# Shaping a nanobody against ribosomal protein bS6

The target is the small ribosomal subunit protein bS6, from Bacteria candidate phyla: MLIIWPGGFMRSYENILILDPTIEEDAIEKELKEIENLIKKGGGEIISIDKWGKKKLAYPIKKNDTGYYFLLNLKLKPKAVGDIELKYKLNQNILRYSIIGKEEDAKL

The binder starts as this nanobody: EVQLVESGGGQVETGGSLRLSCQASGSISSLDLVAWFRQRPGKEREFVATITIADGSTTYGSSVKGRFTISRDNAKSTVYLQMNSLKPEDTAVYYCYALGRGGSSWGQGTQVTVSS

In silico complex, binder last:
């Protein structure tokens, strides 16, 4: 069931993630599902997940010189972004992240 | 805290070519990736292409693969988007994006208009 909100409740976001390359492939999939559940628990929706693959890092992180790169297209309540970022910061499998609002550029 | 400035946008006819530039305020060698996104009229912003700075590997959105090429010139602190075989649906504002350990940055965008 799709609920259409006024523009102030749900906005679109690009979320880039770089995950720890030392976790097994099935653990990567489990990590992504946990992230999906986090987003849904905050009332968000995942529009798409683009898997960019294993790529080099500019500087090693936790002795890794590569990471798994993802682009997630999300719809989130703006107030949920801070909560999601806090969870990402505490997640030891997430090496780097960015969440940027698509509509914030248009308004500002 | 890298600042990004796009240039190279303009008007071009269907089938034509343009090259966009994204110049960074400092060295790009410390960045993990630089990417191009675009926002077509009436559409949400979408991914176009990305380049991993350390190894030069690239990834493209399905709608531009084979027509667009992303590249880098570390000496000039610049990333390019070569756009060939342009179509009216490529009309958009193109944004440069960078991600590294200092965080993420967006440019202000450059307009590309493809006339039929």
């Amino acid at each position: 069931m799709l609920i259409i909100w006024p523009g102030g409740f749900m906005r679109s976001y690009e979320n880039i993630l770089i995950l720890d390359p030392t976790i097994e492939e099935d653990a990567i999939e489990k990590e992504l599902k946990e992230i999906e559940n986090l987003i849904k628990k905050g009332g968000g929706e995942i529009i798409s997940i683009d898997k960019w693959g294993k790529k080099k890092l500019a500087y090693p992180i936790k002795k890794n010189d590569t990471g798994y790169y993802f682009l997630l297209n999300l719809k989130l309540k703006p107030k949920a972004v801070g909560d999601i970022e806090l969870k990402y910061k505490l997640n030891q499998n997430i090496l780097r992240y960015s969440i940027i609002g698509k509509e914030e550029d248009a308004k500002l | 805290e890298v600042q990004l400035v796009e240039s190279g946008g303009g008007q071009v006819e269907t089938g034509g070519s343009l090259r966009l530039s994204c110049q960074a305020s400092g060295s790009i060698s410390s960045l993990d990736l630089v990417a191009w996104f675009r926002q077509r009229p009436g559409k949400e912003r979408e991914f176009v292409a990305t380049i991993t700075i350390a190894d030069g590997s690239t990834t493209y959105g399905s709608s531009v693969k084979g027509r667009f090429t992303i590249s880098r010139d570390n000496a000039k602190s610049t990333v390019y988007l070569q756009m060939n075989s342009l179509k009216p649906e490529d009309t958009a504002v193109y944004y440069c994006y960078a991600l590294g350990r200092g965080g993420s940055s967006w440019g202000q965008g450059t307009q590309v208009t493809v006339s039929s």

The site spans a face of the target's β-sheet, including I16, W52, K55, K56, Y69, R96 and S98, and the neighbouring L57–Y59 loop. The nanobody meets it with its three binding loops (CDR1–3) and part of its framework. Numbering is sequential along each chain, with no antibody scheme.

Every structure and every effect on binding here comes from computation rather than experiment. Each trial mutates the nanobody and is compared with the parent sequence, the best design so far.

## CDR2 and the rim of the site

What happens with T to D at position 50, where the threonine rests against the target's W52? The predicted effect is strongly negative, and no reliable binding arrangement emerges. Burying a charge against an aromatic ring is probably costly.

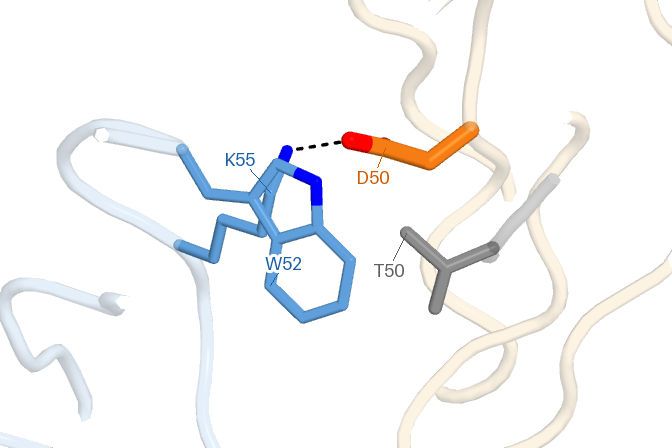
T to D at position 50 near the target's W52 and K55, with the old side chain gray, the new one orange and target residues blue. Each close-up shows one of several predicted models, with close polar atoms joined by dashes; the text goes by what most predictions agree on, which may be fewer bonds.

How does R to K at position 101 fare, given that the arginine lies against the target's Y59? Its predicted effect is negative. Lysine loses Y59 and only grazes the target's R96, suggesting that arginine's flat tip matters beyond its charge.

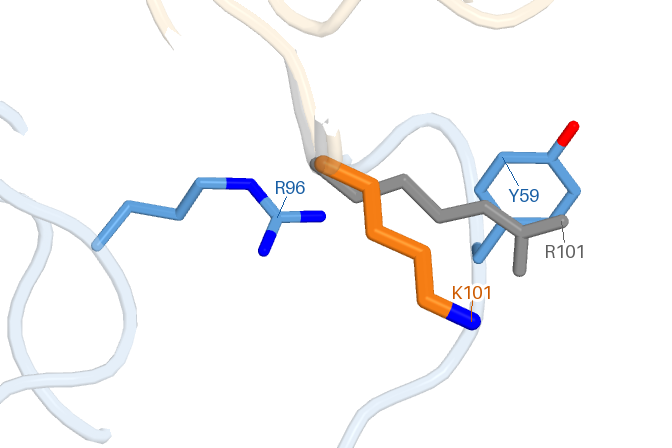
R to K at position 101, with the target's Y59 and R96.

The binder's D55 touches the target's K56 and hydrogen-bonds to its backbone, so what about D to E at position 55? The predicted effect is negative. Glutamate keeps both interactions, but the binder's T52 loses K56, perhaps because the longer side chain shifts the loop.

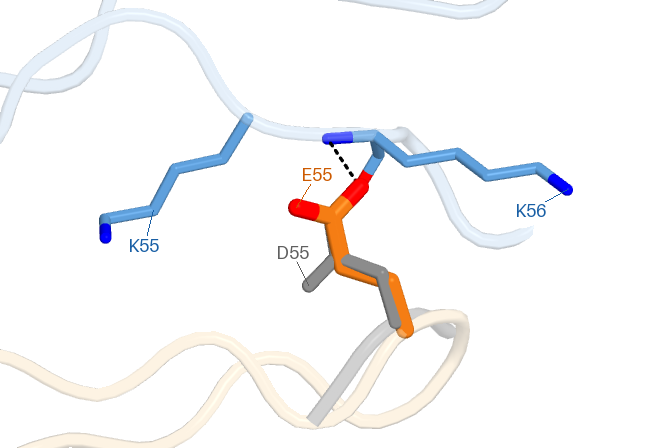
D to E at position 55, with the target's K55 and K56.

And D to L at position 55, at that same K56 contact? Here the predicted effect is strongly negative, with no dependable model of the complex. Leucine's side chain cannot make the hydrogen bond, which may help anchor CDR2.

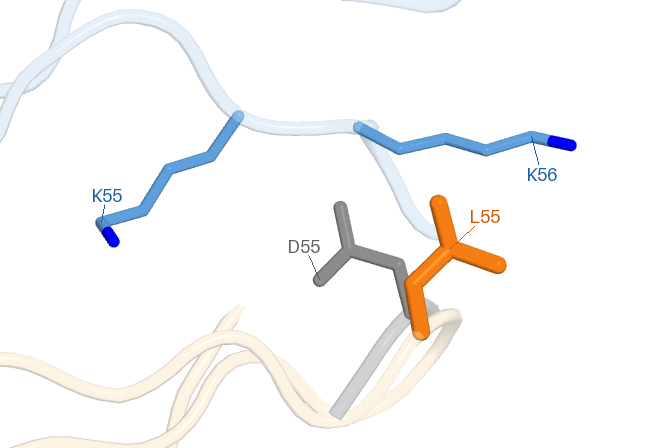
D to L at position 55, with the target's K55 and K56.

## CDR3 on the sheet

What comes of L to Y at position 99, where leucine sits against the target's I16, R96 and S98? The predicted effect is negative. Tyrosine keeps I16 and S98 but loses R96, and the binder's S30 leaves the target's Y59. Its bulk or its hydroxyl may fit poorly.

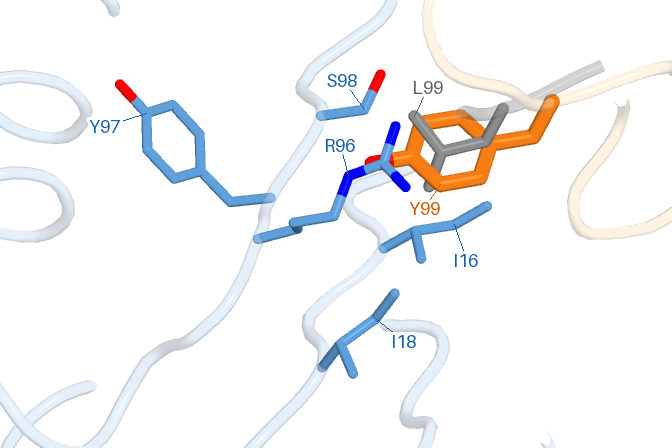
L to Y at position 99, with the target's I16, I18, R96, Y97 and S98.

The backbone of the binder's G100 hydrogen-bonds to the target's R96; what does G to S at position 100 do? It has a negative predicted effect. The bond disappears and the binder's L99 loses the target's I16, so the loop may need glycine's flexibility.

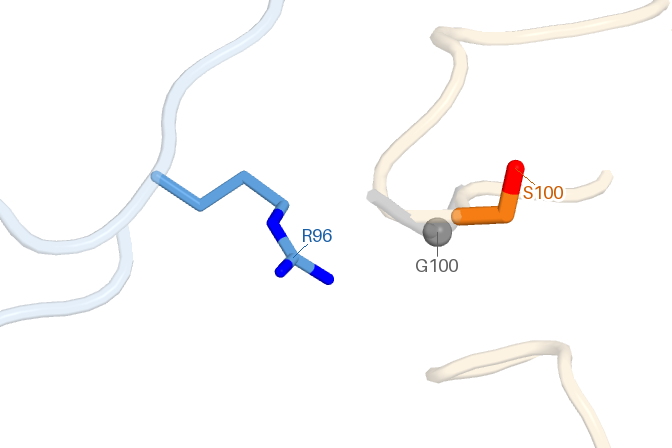
G to S at position 100, with the target's R96.

What about L to F at position 99, again over the target's I16, R96 and S98? The predicted effect is positive, and this becomes the parent sequence. Phenylalanine keeps those contacts and adds the target's I18 and Y97, although the binder's own Y97 loses a hydrogen bond to S98. The ring seems to cover this patch well, and the contrast with tyrosine points to the hydroxyl as the earlier problem.

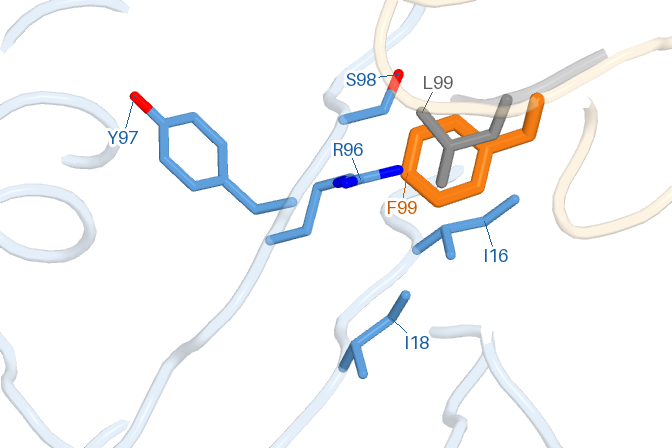
L to F at position 99, with the target's I16, I18, R96, Y97 and S98.

How do T to D at position 52 and Y to T at position 97 fare together? The threonine touches the target's K55 and K56, and the tyrosine its I16. The predicted effect is strongly negative, and the model finds no convincing placement. Either the new charge or the lost ring could be responsible.

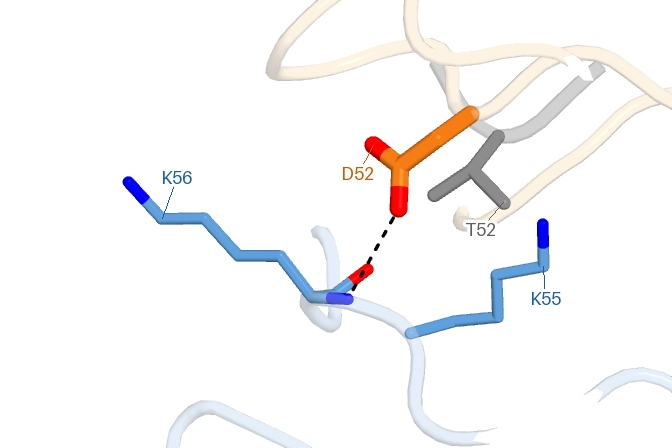
T to D at position 52, with the target's K55 and K56.

## CDR1 and CDR3

Does L to I at position 33 matter, where leucine meets the target's W52 and Y69? The predicted effect is neutral, so the parent sequence stays. Isoleucine reaches both rings, which apparently accept either shape.

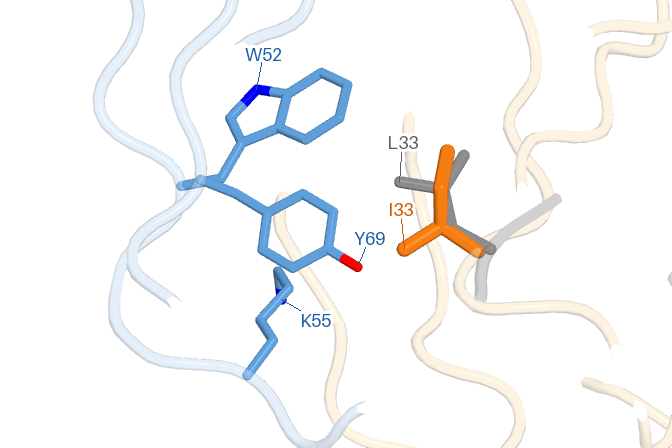
L to I at position 33, with the target's W52, K55 and Y69.

What about L to D at position 31, which only brushes the target's A58? Its predicted effect is negligible, and leucine stays. Aspartate is just as detached, so this position probably lies outside the working interface.

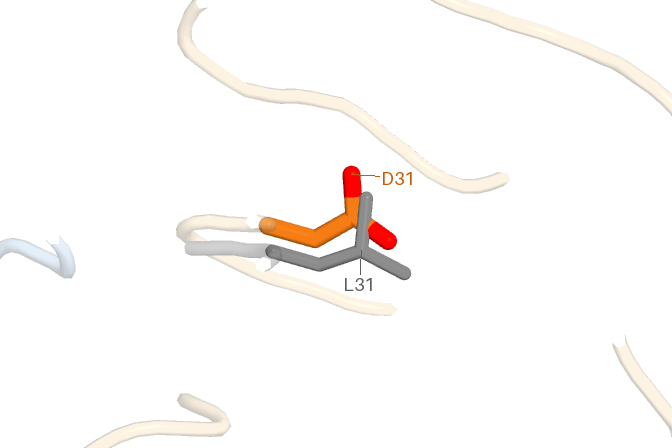
L to D at position 31, with no target residue close enough to draw.

What follows from L to I at position 31, beside the target's A58, with F to S at position 99, over its I16 patch? Together they have a negative predicted effect. Isoleucine remains peripheral, while serine leaves the patch and hydrogen-bonds to the target's Y69. Losing the ring is the likelier cause, though neither mutation is tested alone.

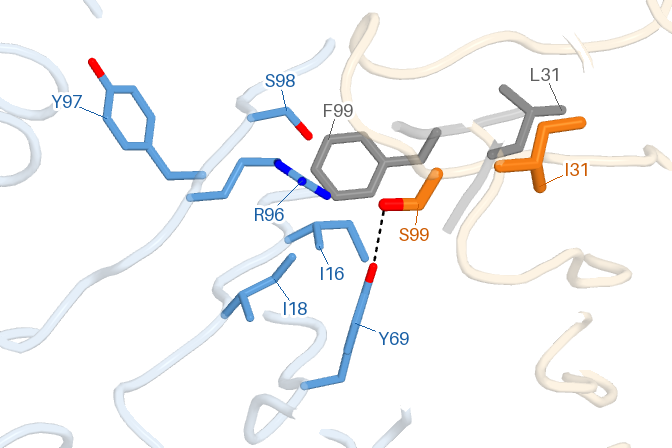
F to S at position 99 and L to I at position 31, with the target's I16, I18, Y69, R96, Y97 and S98.

The binder's S104 hydrogen-bonds to the target's S98 and touches its I100, so what does S to W at position 104 bring? The predicted effect is neutral, and serine stays. Tryptophan lies against both without the bond, while the binder's Y97 regains its own bond to S98. These changes may cancel out.

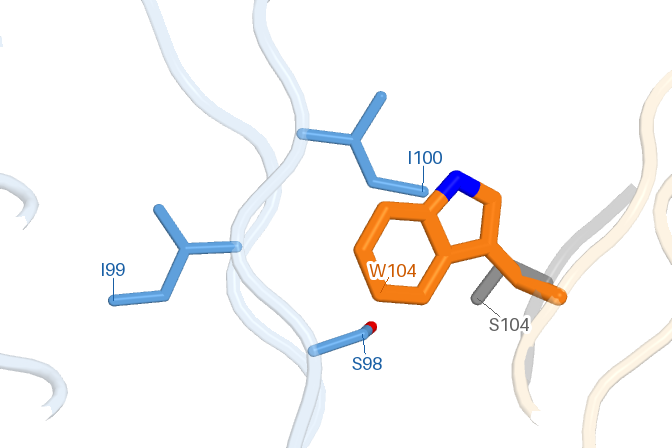
S to W at position 104, with the target's S98, I99 and I100.

What about G to N at position 100, now that the glycine only skims the target's R96? The predicted effect is negative. Asparagine gains nothing, and the binder's F99 loses the target's Y97. As with serine, a side chain here seems to disturb its neighbour.

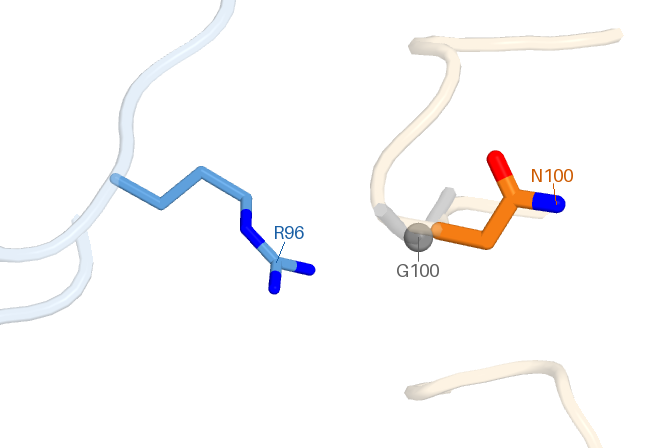
G to N at position 100, with the target's R96.

How does S to N at position 30, against the target's Y59, combine with F to L at position 99, on the I16 patch? The pair's predicted effect is negative. Asparagine adds a hydrogen bond to Y59, but leucine holds only the target's I16 and R96. That fits the earlier preference for phenylalanine, though asparagine's share is unknown.

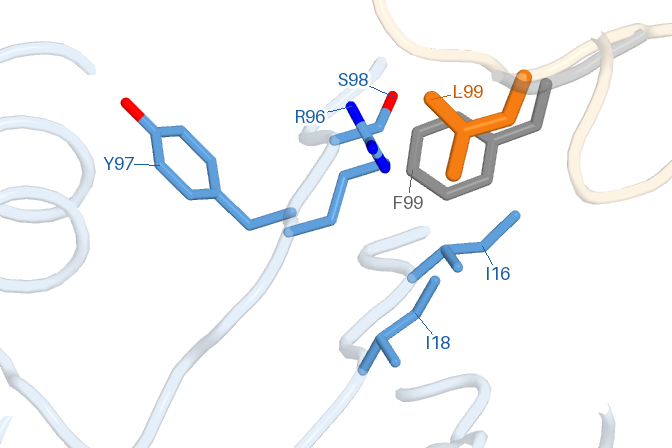
F to L at position 99, with the target's I16, I18, R96, Y97 and S98.

## Along the target's W52–Y59 stretch

The binder's D32 forms a salt bridge with the target's R96 and a hydrogen bond to its A58 backbone; what happens with D to L at position 32? The predicted effect is positive, giving a new parent sequence. Leucine gives up both and settles against the target's L57 and Y59, while the binder's R101 gains a backbone hydrogen bond with Y59. Nonpolar contact may be worth more here than polar bonds that compete with water.

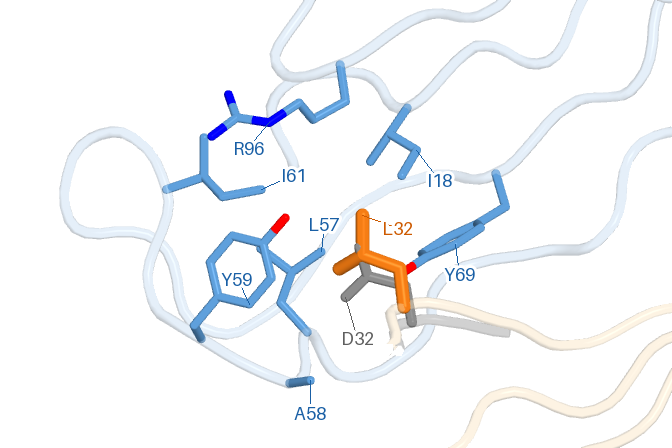
D to L at position 32, with target residues including L57, A58, Y59 and R96.

What about L to T at position 31, barely reaching the target's A58, plus T to V at position 50, against its W52? Their predicted effect is positive, and both enter the parent sequence. Position 31 stays peripheral, valine keeps W52, and the binder's T52 and S57 gain nonpolar contact with the target's Y69 and K55, respectively. Swapping a hydroxyl for a methyl beside tryptophan plausibly helps, consistent with the aspartate result, but valine's contribution is not isolated.

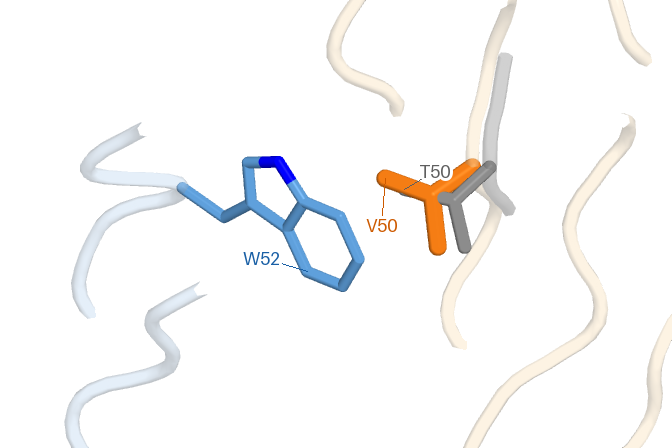
T to V at position 50, with the target's W52.

## Around the target's K56 and S98

What results from D to Q at position 55 with Y to F at position 97? The aspartate bonds to the target's K56 backbone, while the tyrosine touches its I16 and bonds to its S98. The predicted effect is strongly negative. Glutamine keeps its bond and phenylalanine keeps I16, but the S98 bond goes and the binder's A54 loses K56. The missing hydroxyl and the longer, uncharged side chain could both contribute.

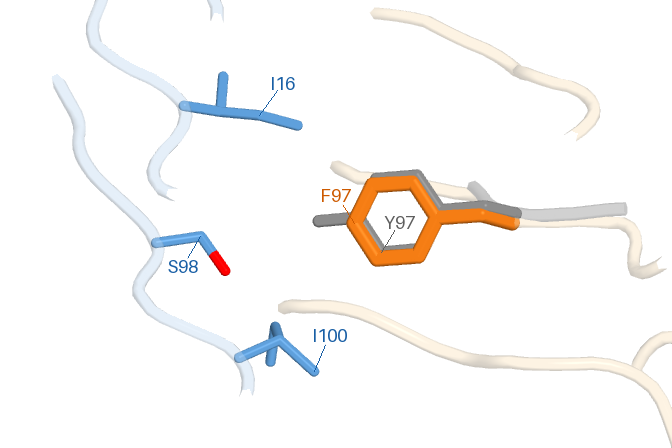
Y to F at position 97, with the target's I16, S98 and I100.

How does F to Q at position 99 fare, where the ring covers the target's I16, R96, Y97 and S98? The predicted effect is strongly negative. Glutamine makes only glancing contacts, and the binder's S104 loses its bond to S98. A flexible polar side chain seems a poor substitute for the ring.

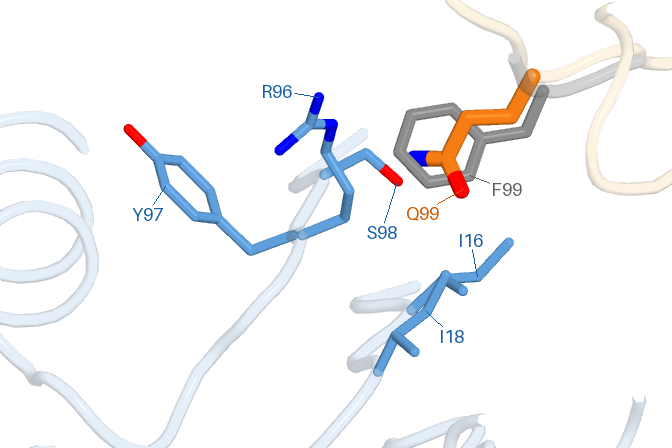
F to Q at position 99, with the target's I16, I18, R96, Y97 and S98.

What of A to V at position 54, against the target's K56 and A58, with Y to S at position 97, against its I16 and S98? The combination has a strongly negative predicted effect. Valine keeps alanine's contacts, but serine makes no lasting contact, and the binder's D55 loses its bond to K56. Either the missing ring or crowding in CDR2 could explain this.

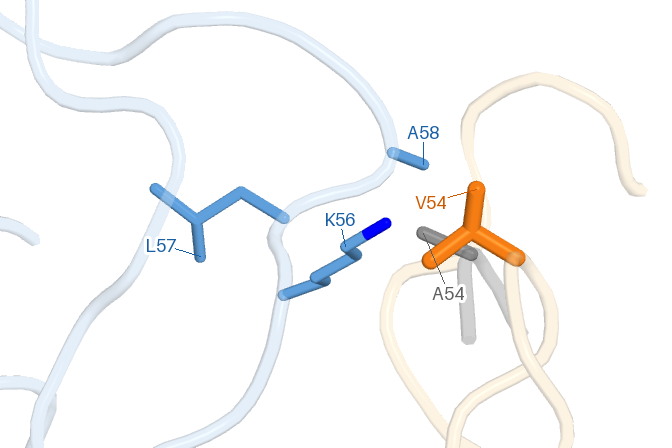
A to V at position 54, with the target's K56, L57 and A58.

## What this target wants

The best design carries T31, L32, V50 and F99, and its confidently modelled interface is predicted to be far better than the starting one: EVQLVESGGGQVETGGSLRLSCQASGSISSTLLVAWFRQRPGKEREFVAVITIADGSTTYGSSVKGRFTISRDNAKSTVYLQMNSLKPEDTAVYYCYAFGRGGSSWGQGTQVTVSS

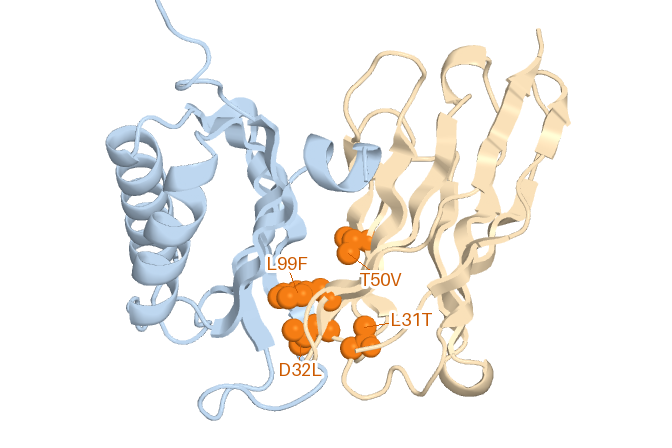
The final complex, with the target pale blue, the binder pale orange and the side chains that differ from the start as orange spheres.

The predictions favor nonpolar side chains at key binder positions: phenylalanine at 99 over the target's I16, leucine at 32 against its L57 and Y59, leucine or isoleucine at 33 by its Y69, and probably valine at 50 on its W52.

Around these, they favor keeping the binder's D55 for the target's K56 backbone, R101 for Y59, and glycine at 100. Tyrosine at 97 also looks worth keeping, although it is only ever replaced alongside another mutation. Positions 31 and 104 appear tolerant. The framework's F37, E44, R45, F47 and W106 contact the target too, but go untested.

The predictions argue against aspartate at binder position 50, polar groups at 99, longer or nonpolar replacements at 55, and added side chains at 100.